Target: a U32 family peptidase C-terminal domain-containing protein from Marinimicrobium alkaliphilum, possibly a single domain of it.

Target sequence: QQWVAEPVAEQGGWTEVDAKNGFAVGDRLTLLTPAGNHTFTPTALRDKTGQPIERAPGSGHRVQLQLPEGCEPSMALVVREL

Starting nanobody (VHH), numbered sequentially along the chain: EVQLVESGGGLVQAGGSLGLSCSASGLTSSPYIIGWYRQAPGKQREFVARILSSGTTAYADTVKGRFTISRDNAKNTVYLQMNSLKPEDTAVYYCSSLSLDTGGYWGQGTLVTVSS

Predicted structure:
């Protein structure tokens, strides 16, 4: 596992994350929470302005992704499965 | 093994203030988050506040402006200052942690009762 993102906000069905390492549409990601973990594969990413992108740049960038239904990311970390 | 110990709970009148603390041990140097959830009788546990390792905070809408989460890195302790308390804030308050290395943990809980 590699730490790739940290959720910071929710808006309009999108979760804004602070990217820590690069990741892309199609990567196998896991949302870690105190209540359990949820593995998913993002089908869409957006940059901080809401424009579609295929890859999140590394550290220092805000990107948006969609989480599976039922996820609660108020206290969470995102990792990429290797 | 991660251990989280809450303290500071008690009985307080509406409009009053109360400070909670969470002493953490067993957390590694990996990135981690510490926060607070609460559970009122007959209700599901709900998010209250959390603080990232960067110091960035977030709050549930129901507590914004009244509660403040803070951290003392030297003591591995996280605090929840609760002001302008309402009877609806009555709950067992749980400290929680999440780290890449150890996953998620919960404290034993501390009861806060706000009387009208």

All structures and outcomes here were computed, and none was checked by experiment.

The first variant was P31Y+G104A. In the starting nanobody, P31 in CDR1 rested against target W3, while G104 in CDR3 only grazed target P34. The pair was predicted to be beneficial. Y31 kept the contact with W3 and also reached target E6, packing against it and forming a hydrogen bond, and A104 settled against P34. Elsewhere, binder Y37 and S96 gained contact with target P34 and binder F47 with target M75, while binder I33 lost target A76. Tyrosine plausibly suited a site with an aromatic ring beside a carboxylate, and alanine offered the proline ring a methyl group, but their separate contributions were not resolved. This variant became the parent sequence.

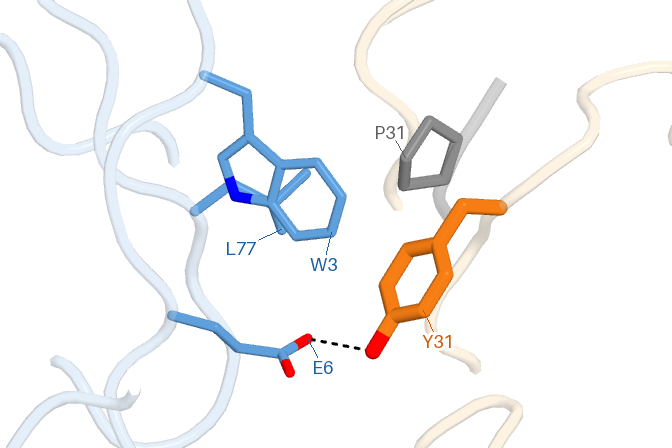
P31Y beside target W3, E6 and L77, with the old side chain in gray, the new one in orange and target residues in blue. The close-ups each come from a single predicted structure, whose polar contacts are dashed; only those that persist from model to model count as bonds in the text.

I33A+G35L altered two CDR1 positions. I33 had packed against target M75 and L77, and G35 had lain at the edge of contact with M75. The predicted effect was strongly negative, and no reliable binding pose emerged. Alanine probably covered too little of the hydrophobic surface, and leucine may not have fitted where glycine had needed no room. Either could have accounted for the result.

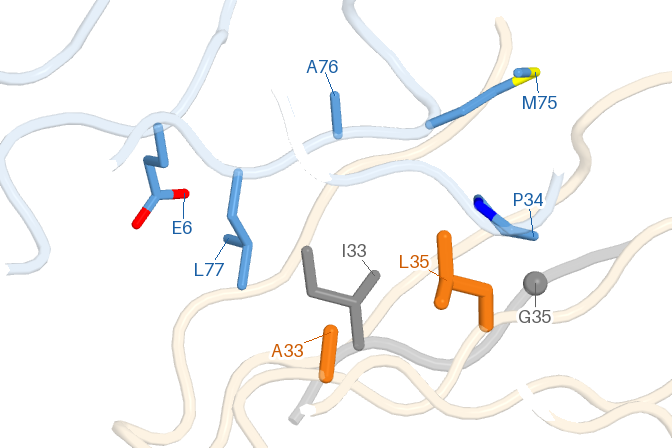
I33A+G35L with target E6, P34, M75, A76 and L77.

In CDR3, S96Y+L100D replaced a serine that lay against target P34 and a leucine that covered target W3 and L77. This variant was predicted to destabilize the complex severely, and the nanobody could not be placed with confidence. Aspartate would have brought a charge onto a nonpolar patch, at a likely cost in desolvation, while tyrosine may have crowded the space beside P34.

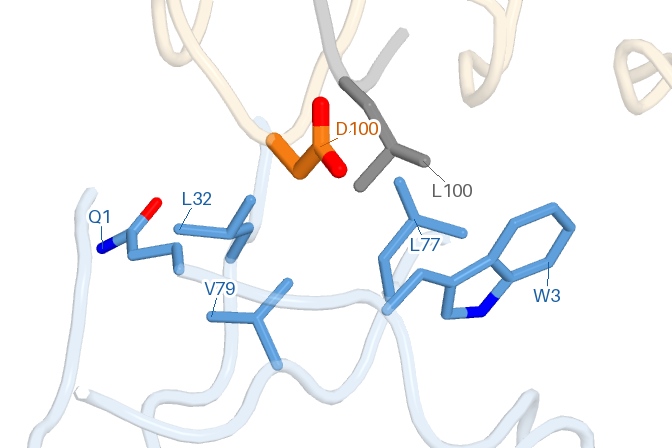
L100D with target Q1, W3, L32, L77 and V79.

S97I+L100Y changed the same leucine, which contacted target W3 and L77, along with S97, a CDR3 residue that just brushed target M75. The combination was predicted to be neutral. I97 remained as marginal as the serine, and Y100 packed on W3 but no longer on L77. An aromatic ring may have supplied enough nonpolar contact with W3 to make up the difference, although compensation by I97 could not be excluded. The parent sequence was retained.

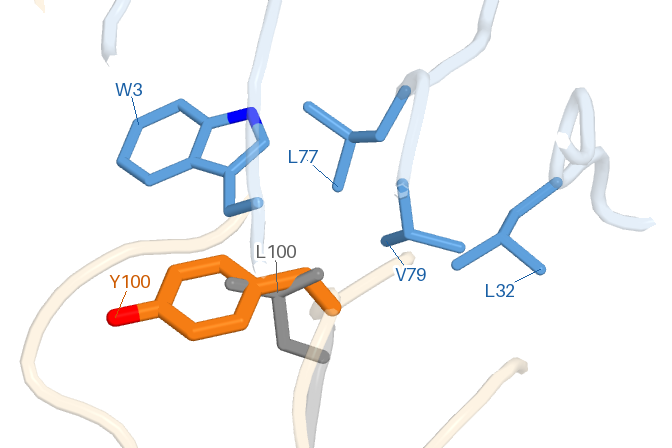
L100Y with target W3, L32, L77 and V79.

T102L was a single substitution at a CDR3 position that had no persistent contact with the target. Its predicted effect was positive. L102 made no persistent contact either, so the interface contacts did not explain the gain. An influence on the shape of the loop was possible but not demonstrated. T102L was carried into the parent sequence.

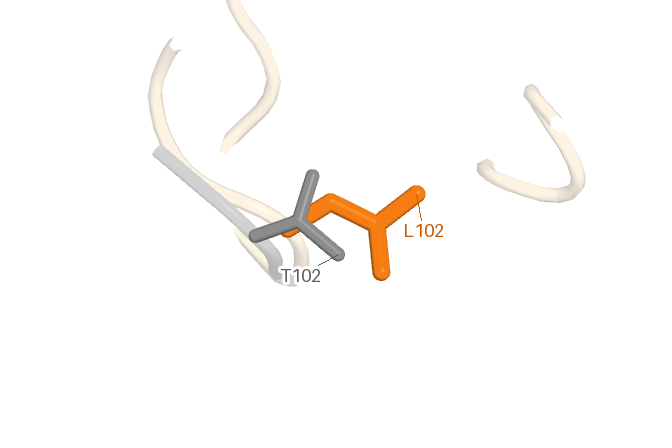
T102L, with no target residue near enough to be drawn.

I33V removed one methylene group from the CDR1 side chain that lay on target M75 and L77. The substitution was predicted to be deleterious. V33 still touched both residues, so the cost probably came from looser packing against the same partners. Valine preserved the hydrophobicity and the β-branch of isoleucine, which suggested that side-chain volume also mattered here.

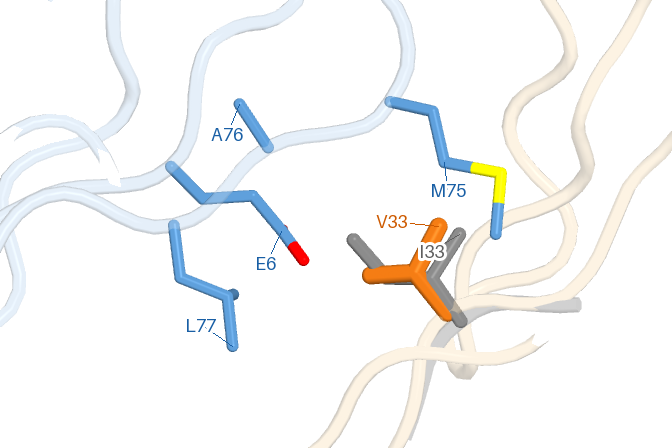
I33V with target E6, M75, A76 and L77.

Y31T replaced the CDR1 tyrosine, which in the current parent sequence packed against target W3, E6 and L77 and hydrogen-bonded to E6. This change was predicted to destabilize the complex. T31 retained only the contact with W3. Threonine also has a hydroxyl group, but its short side chain apparently could not carry that group as far as E6 or cover L77.

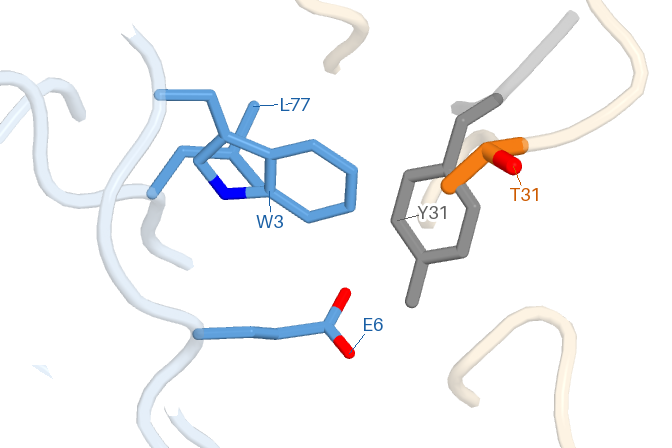
Y31T with target W3, E6 and L77.

Y31N+I34M exchanged that tyrosine, with its contacts to target W3, E6 and L77, together with I34, a CDR1 residue in only faint contact with target M75. The predicted effect was negative. N31 scarcely reached W3 and made no hydrogen bond to E6, while M34 stayed as peripheral as the isoleucine. The lost tyrosine contacts were the likelier cause, in line with Y31T, though a contribution from M34 remained possible.

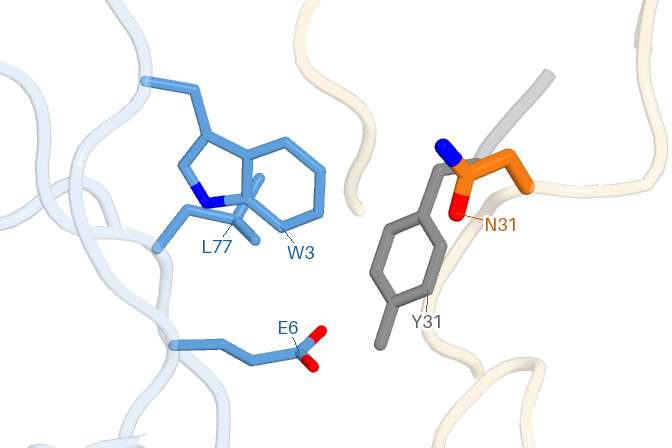
Y31N with target W3, E6 and L77.

L52R+L100V paired a substitution in CDR2, where L52 lay against target E6, with one in CDR3, where L100 lay against target W3 and L77. Together they were predicted to stabilize the complex. R52 kept the packing on E6 and added a salt bridge to it, as well as a hydrogen bond to the backbone of target P7. V100 held on to W3 and L77 and also contacted target V79, while binder F47 lost a contact with target E72. Arginine offered the glutamate a complementary charge that leucine lacked, and the compact valine seemed to sit well in the hydrophobic patch. Neither substitution was made alone, so the benefit could be assigned only to the pair. Both entered the parent sequence.

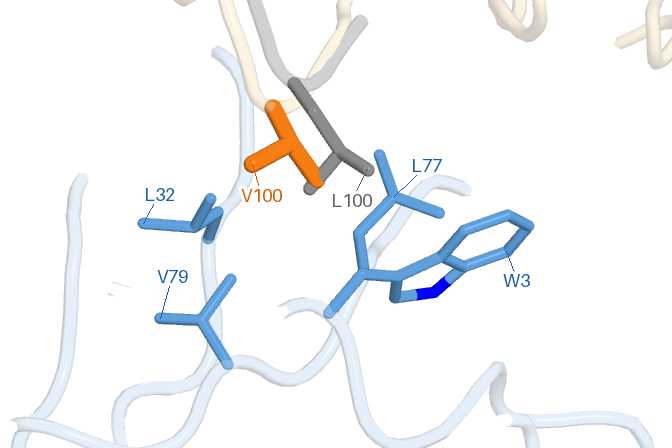
L100V with target W3, L32, L77 and V79.

Y31I put an aliphatic side chain in place of the tyrosine that contacted target W3 and L77 and hydrogen-bonded to target E6. It was predicted to be deleterious. I31 packed only on W3. Nearby, binder I33 regained target A76, and binder L98 lost target P34. Hydrophobicity alone appeared insufficient at position 31, just as a short polar group had been. Tyrosine probably did better because it combined reach, a broad ring and a hydrogen-bond donor.

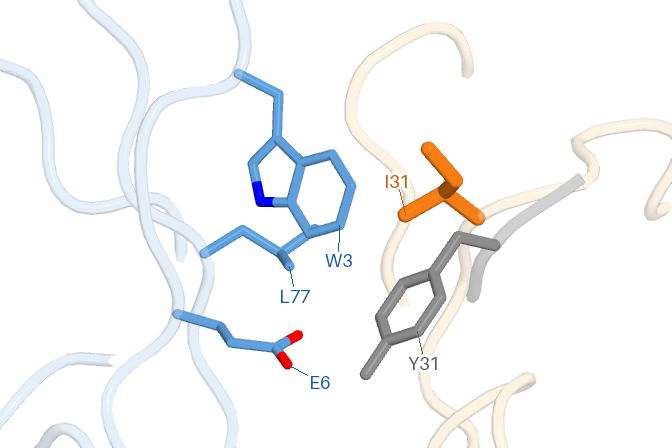
Y31I with target W3, E6 and L77.

Y31I+I34Y again removed the tyrosine from its site on target W3, E6 and L77, and also replaced I34, which lightly touched target M75. A large destabilization of the complex was predicted. I31 had no lasting target contact, and Y34 remained marginal to M75. The neighboring binder residue Y32 took over the packing on W3 and E6 and the hydrogen bond to E6. However, binder F47 lost target M75, R52 lost its hydrogen bond to target P7, and L98 lost target P34. Since Y31I alone had cost less, I34Y probably added to the damage. This position usually faces the nanobody core, where a bulky ring could have distorted CDR1.

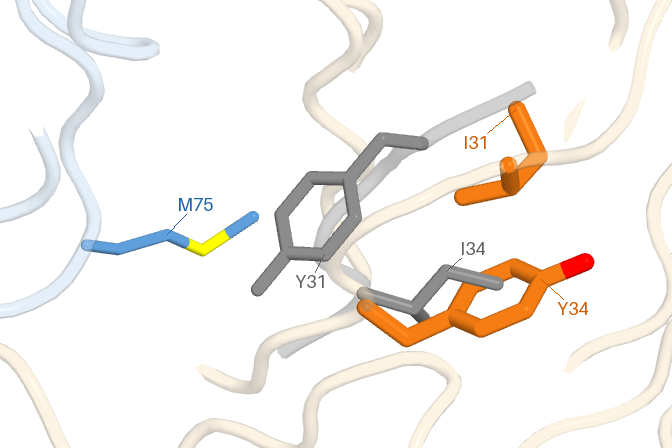
Y31I+I34Y near target M75, with the parent binder superimposed on the variant's pose.

S99A removed the hydroxyl group from a CDR3 serine that only skimmed target L77. The change was predicted to be neutral. A99 made the same faint contact, suggesting that the hydroxyl contributed little to the interface. The parent sequence kept S99.

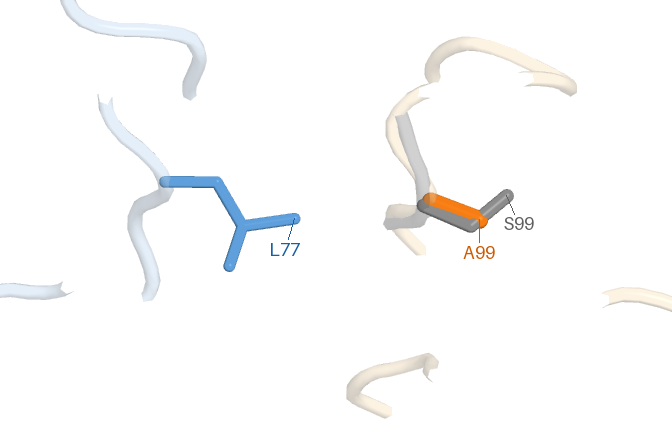
S99A beside target L77.

I33N+S97N introduced asparagine at two positions. I33 had packed on target M75 and L77, and S97 had been at the fringe of M75. The variant was predicted to be strongly deleterious. The binding pose shifted, N33 only grazed target E6 and M75, and binder Y31 no longer packed on E6. N97 remained peripheral. A polar amide was probably a poor partner for the methionine and leucine beneath position 33, consistent with the sensitivity seen in I33V, although the effect of S97N was not separated.

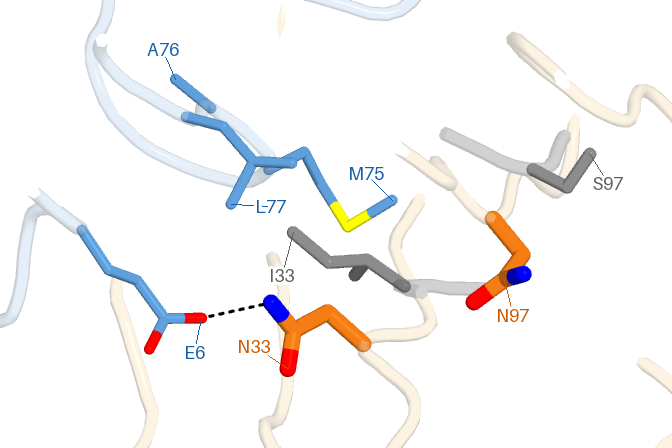
I33N+S97N with target E6, M75, A76 and L77.

R50Y+L98Y changed two residues that both contacted target M75. R50 in CDR2 also hydrogen-bonded to the backbone of target S74, and L98 in CDR3 was nestled among target L32, T33, P34, A76 and L77. The predicted effect was sharply negative, with no dependable pose for the complex. Tyrosine at position 50 may have been unable to reproduce the backbone hydrogen bond, and at position 98 it may have been too large for the space that leucine filled.

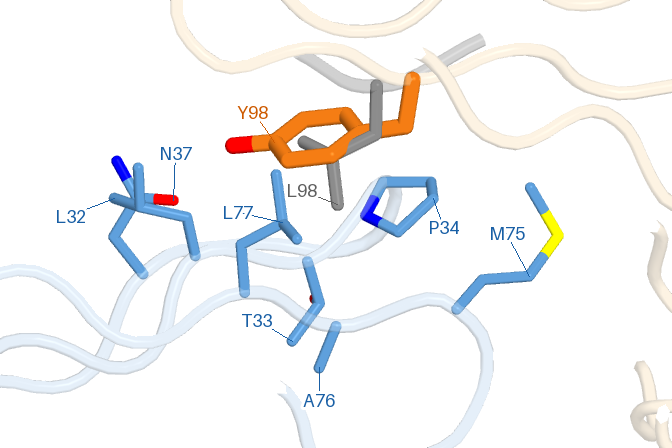
L98Y with target L32, T33, P34, N37, M75, A76 and L77.

S97Y+L98F placed aromatic rings at adjacent CDR3 positions. S97 had made little contact beyond brushing target M75, whereas L98 had packed against target L32 to P34 and M75 to L77. The pair was predicted to destabilize the complex greatly, and the binding mode could not be established. Phenylalanine kept position 98 nonpolar, so any penalty there would more likely have come from size and shape. Y97 could also have disturbed the loop.

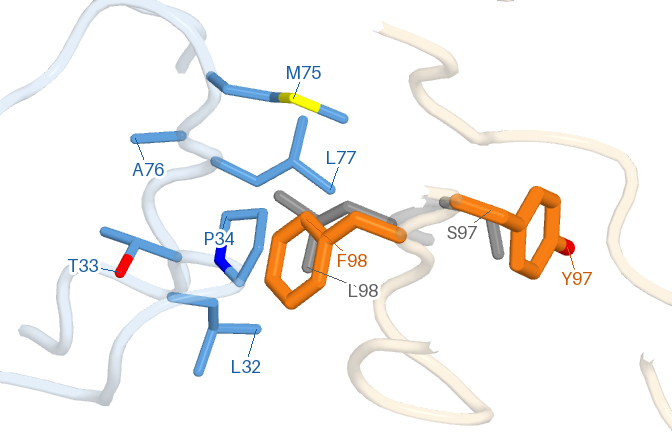
S97Y+L98F with target L32, T33, P34, M75, A76 and L77.

G35I+L98Y combined a substitution of the CDR1 glycine bordering target M75 with one of the leucine seated between target L32 to P34 and M75 to L77. It was predicted to be highly deleterious and yielded no trustworthy pose. Every variant that enlarged position 35 or 98 had behaved this way, which suggested tight space at both. Each had carried a second substitution, however, so neither limit was established independently.

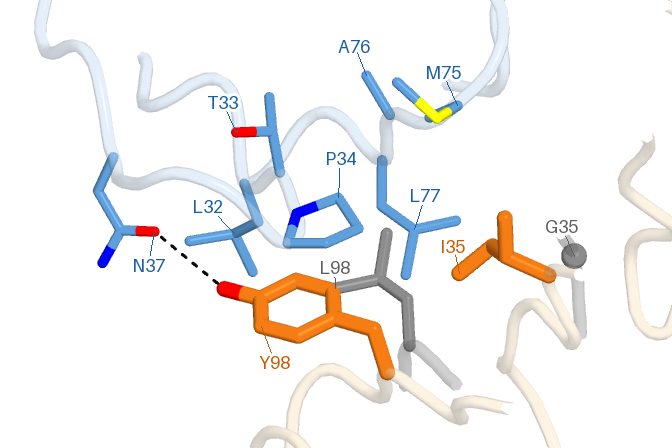
G35I+L98Y with target L32, T33, P34, N37, M75, A76 and L77.

V100S exchanged the CDR3 valine that packed on target W3, L77 and V79 for a small polar residue. The substitution was predicted to destabilize the complex. S100 kept only the contact with W3, probably because serine had too little nonpolar surface to cover the rest of the patch. Leucine, valine and tyrosine had all been accommodated at this position, whereas the variants carrying serine or aspartate had been predicted to bind less well.

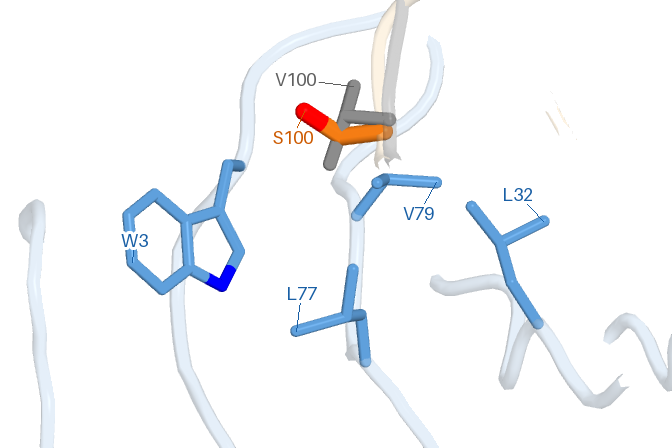
V100S with target W3, L32, L77 and V79.

The best design overall was the last parent sequence, carrying P31Y+L52R+L100V+T102L+G104A. Its interface was modelled with confidence and was predicted to be much better than that of the starting nanobody.

Final sequence: EVQLVESGGGLVQAGGSLGLSCSASGLTSSYYIIGWYRQAPGKQREFVARIRSSGTTAYADTVKGRFTISRDNAKNTVYLQMNSLKPEDTAVYYCSSLSVDLGAYWGQGTLVTVSS

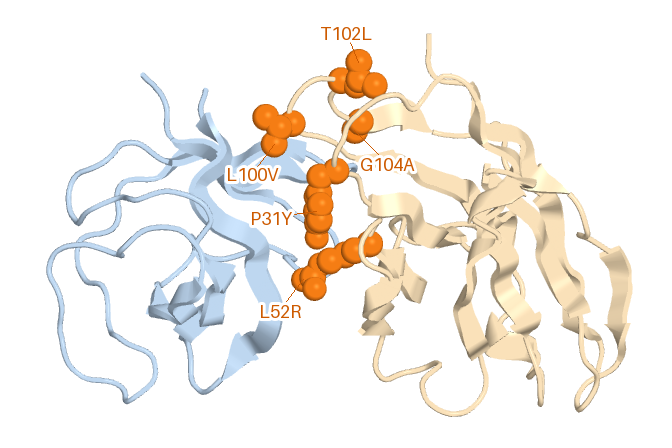
The final complex, with the target in pale blue, the binder in pale orange and the side chains that differ from the start as orange spheres.

Taken together, the predictions favored a binder that covered the target's hydrophobic surface at W3, P34, M75, L77 and V79 with closely fitting side chains and supplied polar partners for target E6. On the binder, this meant tyrosine at 31 to span W3, E6 and L77, isoleucine at 33 over M75 and L77, leucine at 98 between the two target segments, and a nonpolar residue such as valine at 100. R52, favored together with V100, provided a salt bridge to E6. Binder R50 and W106 hydrogen-bonded to the target backbone at S74 and P34, respectively, while Y37, S96 and A104 packed around target P34 and F47 lay on target S74 and M75. Leucine was preferred to threonine at binder position 102 for reasons the contacts did not reveal, and position 99 accepted serine or alanine.

The predictions argued against shorter side chains at binder position 31, smaller or polar ones at 33, and small polar or acidic ones at 100. They also disfavored tyrosine at 34 and 50 and added bulk at 35, 96 and 98, although that evidence came only from paired substitutions.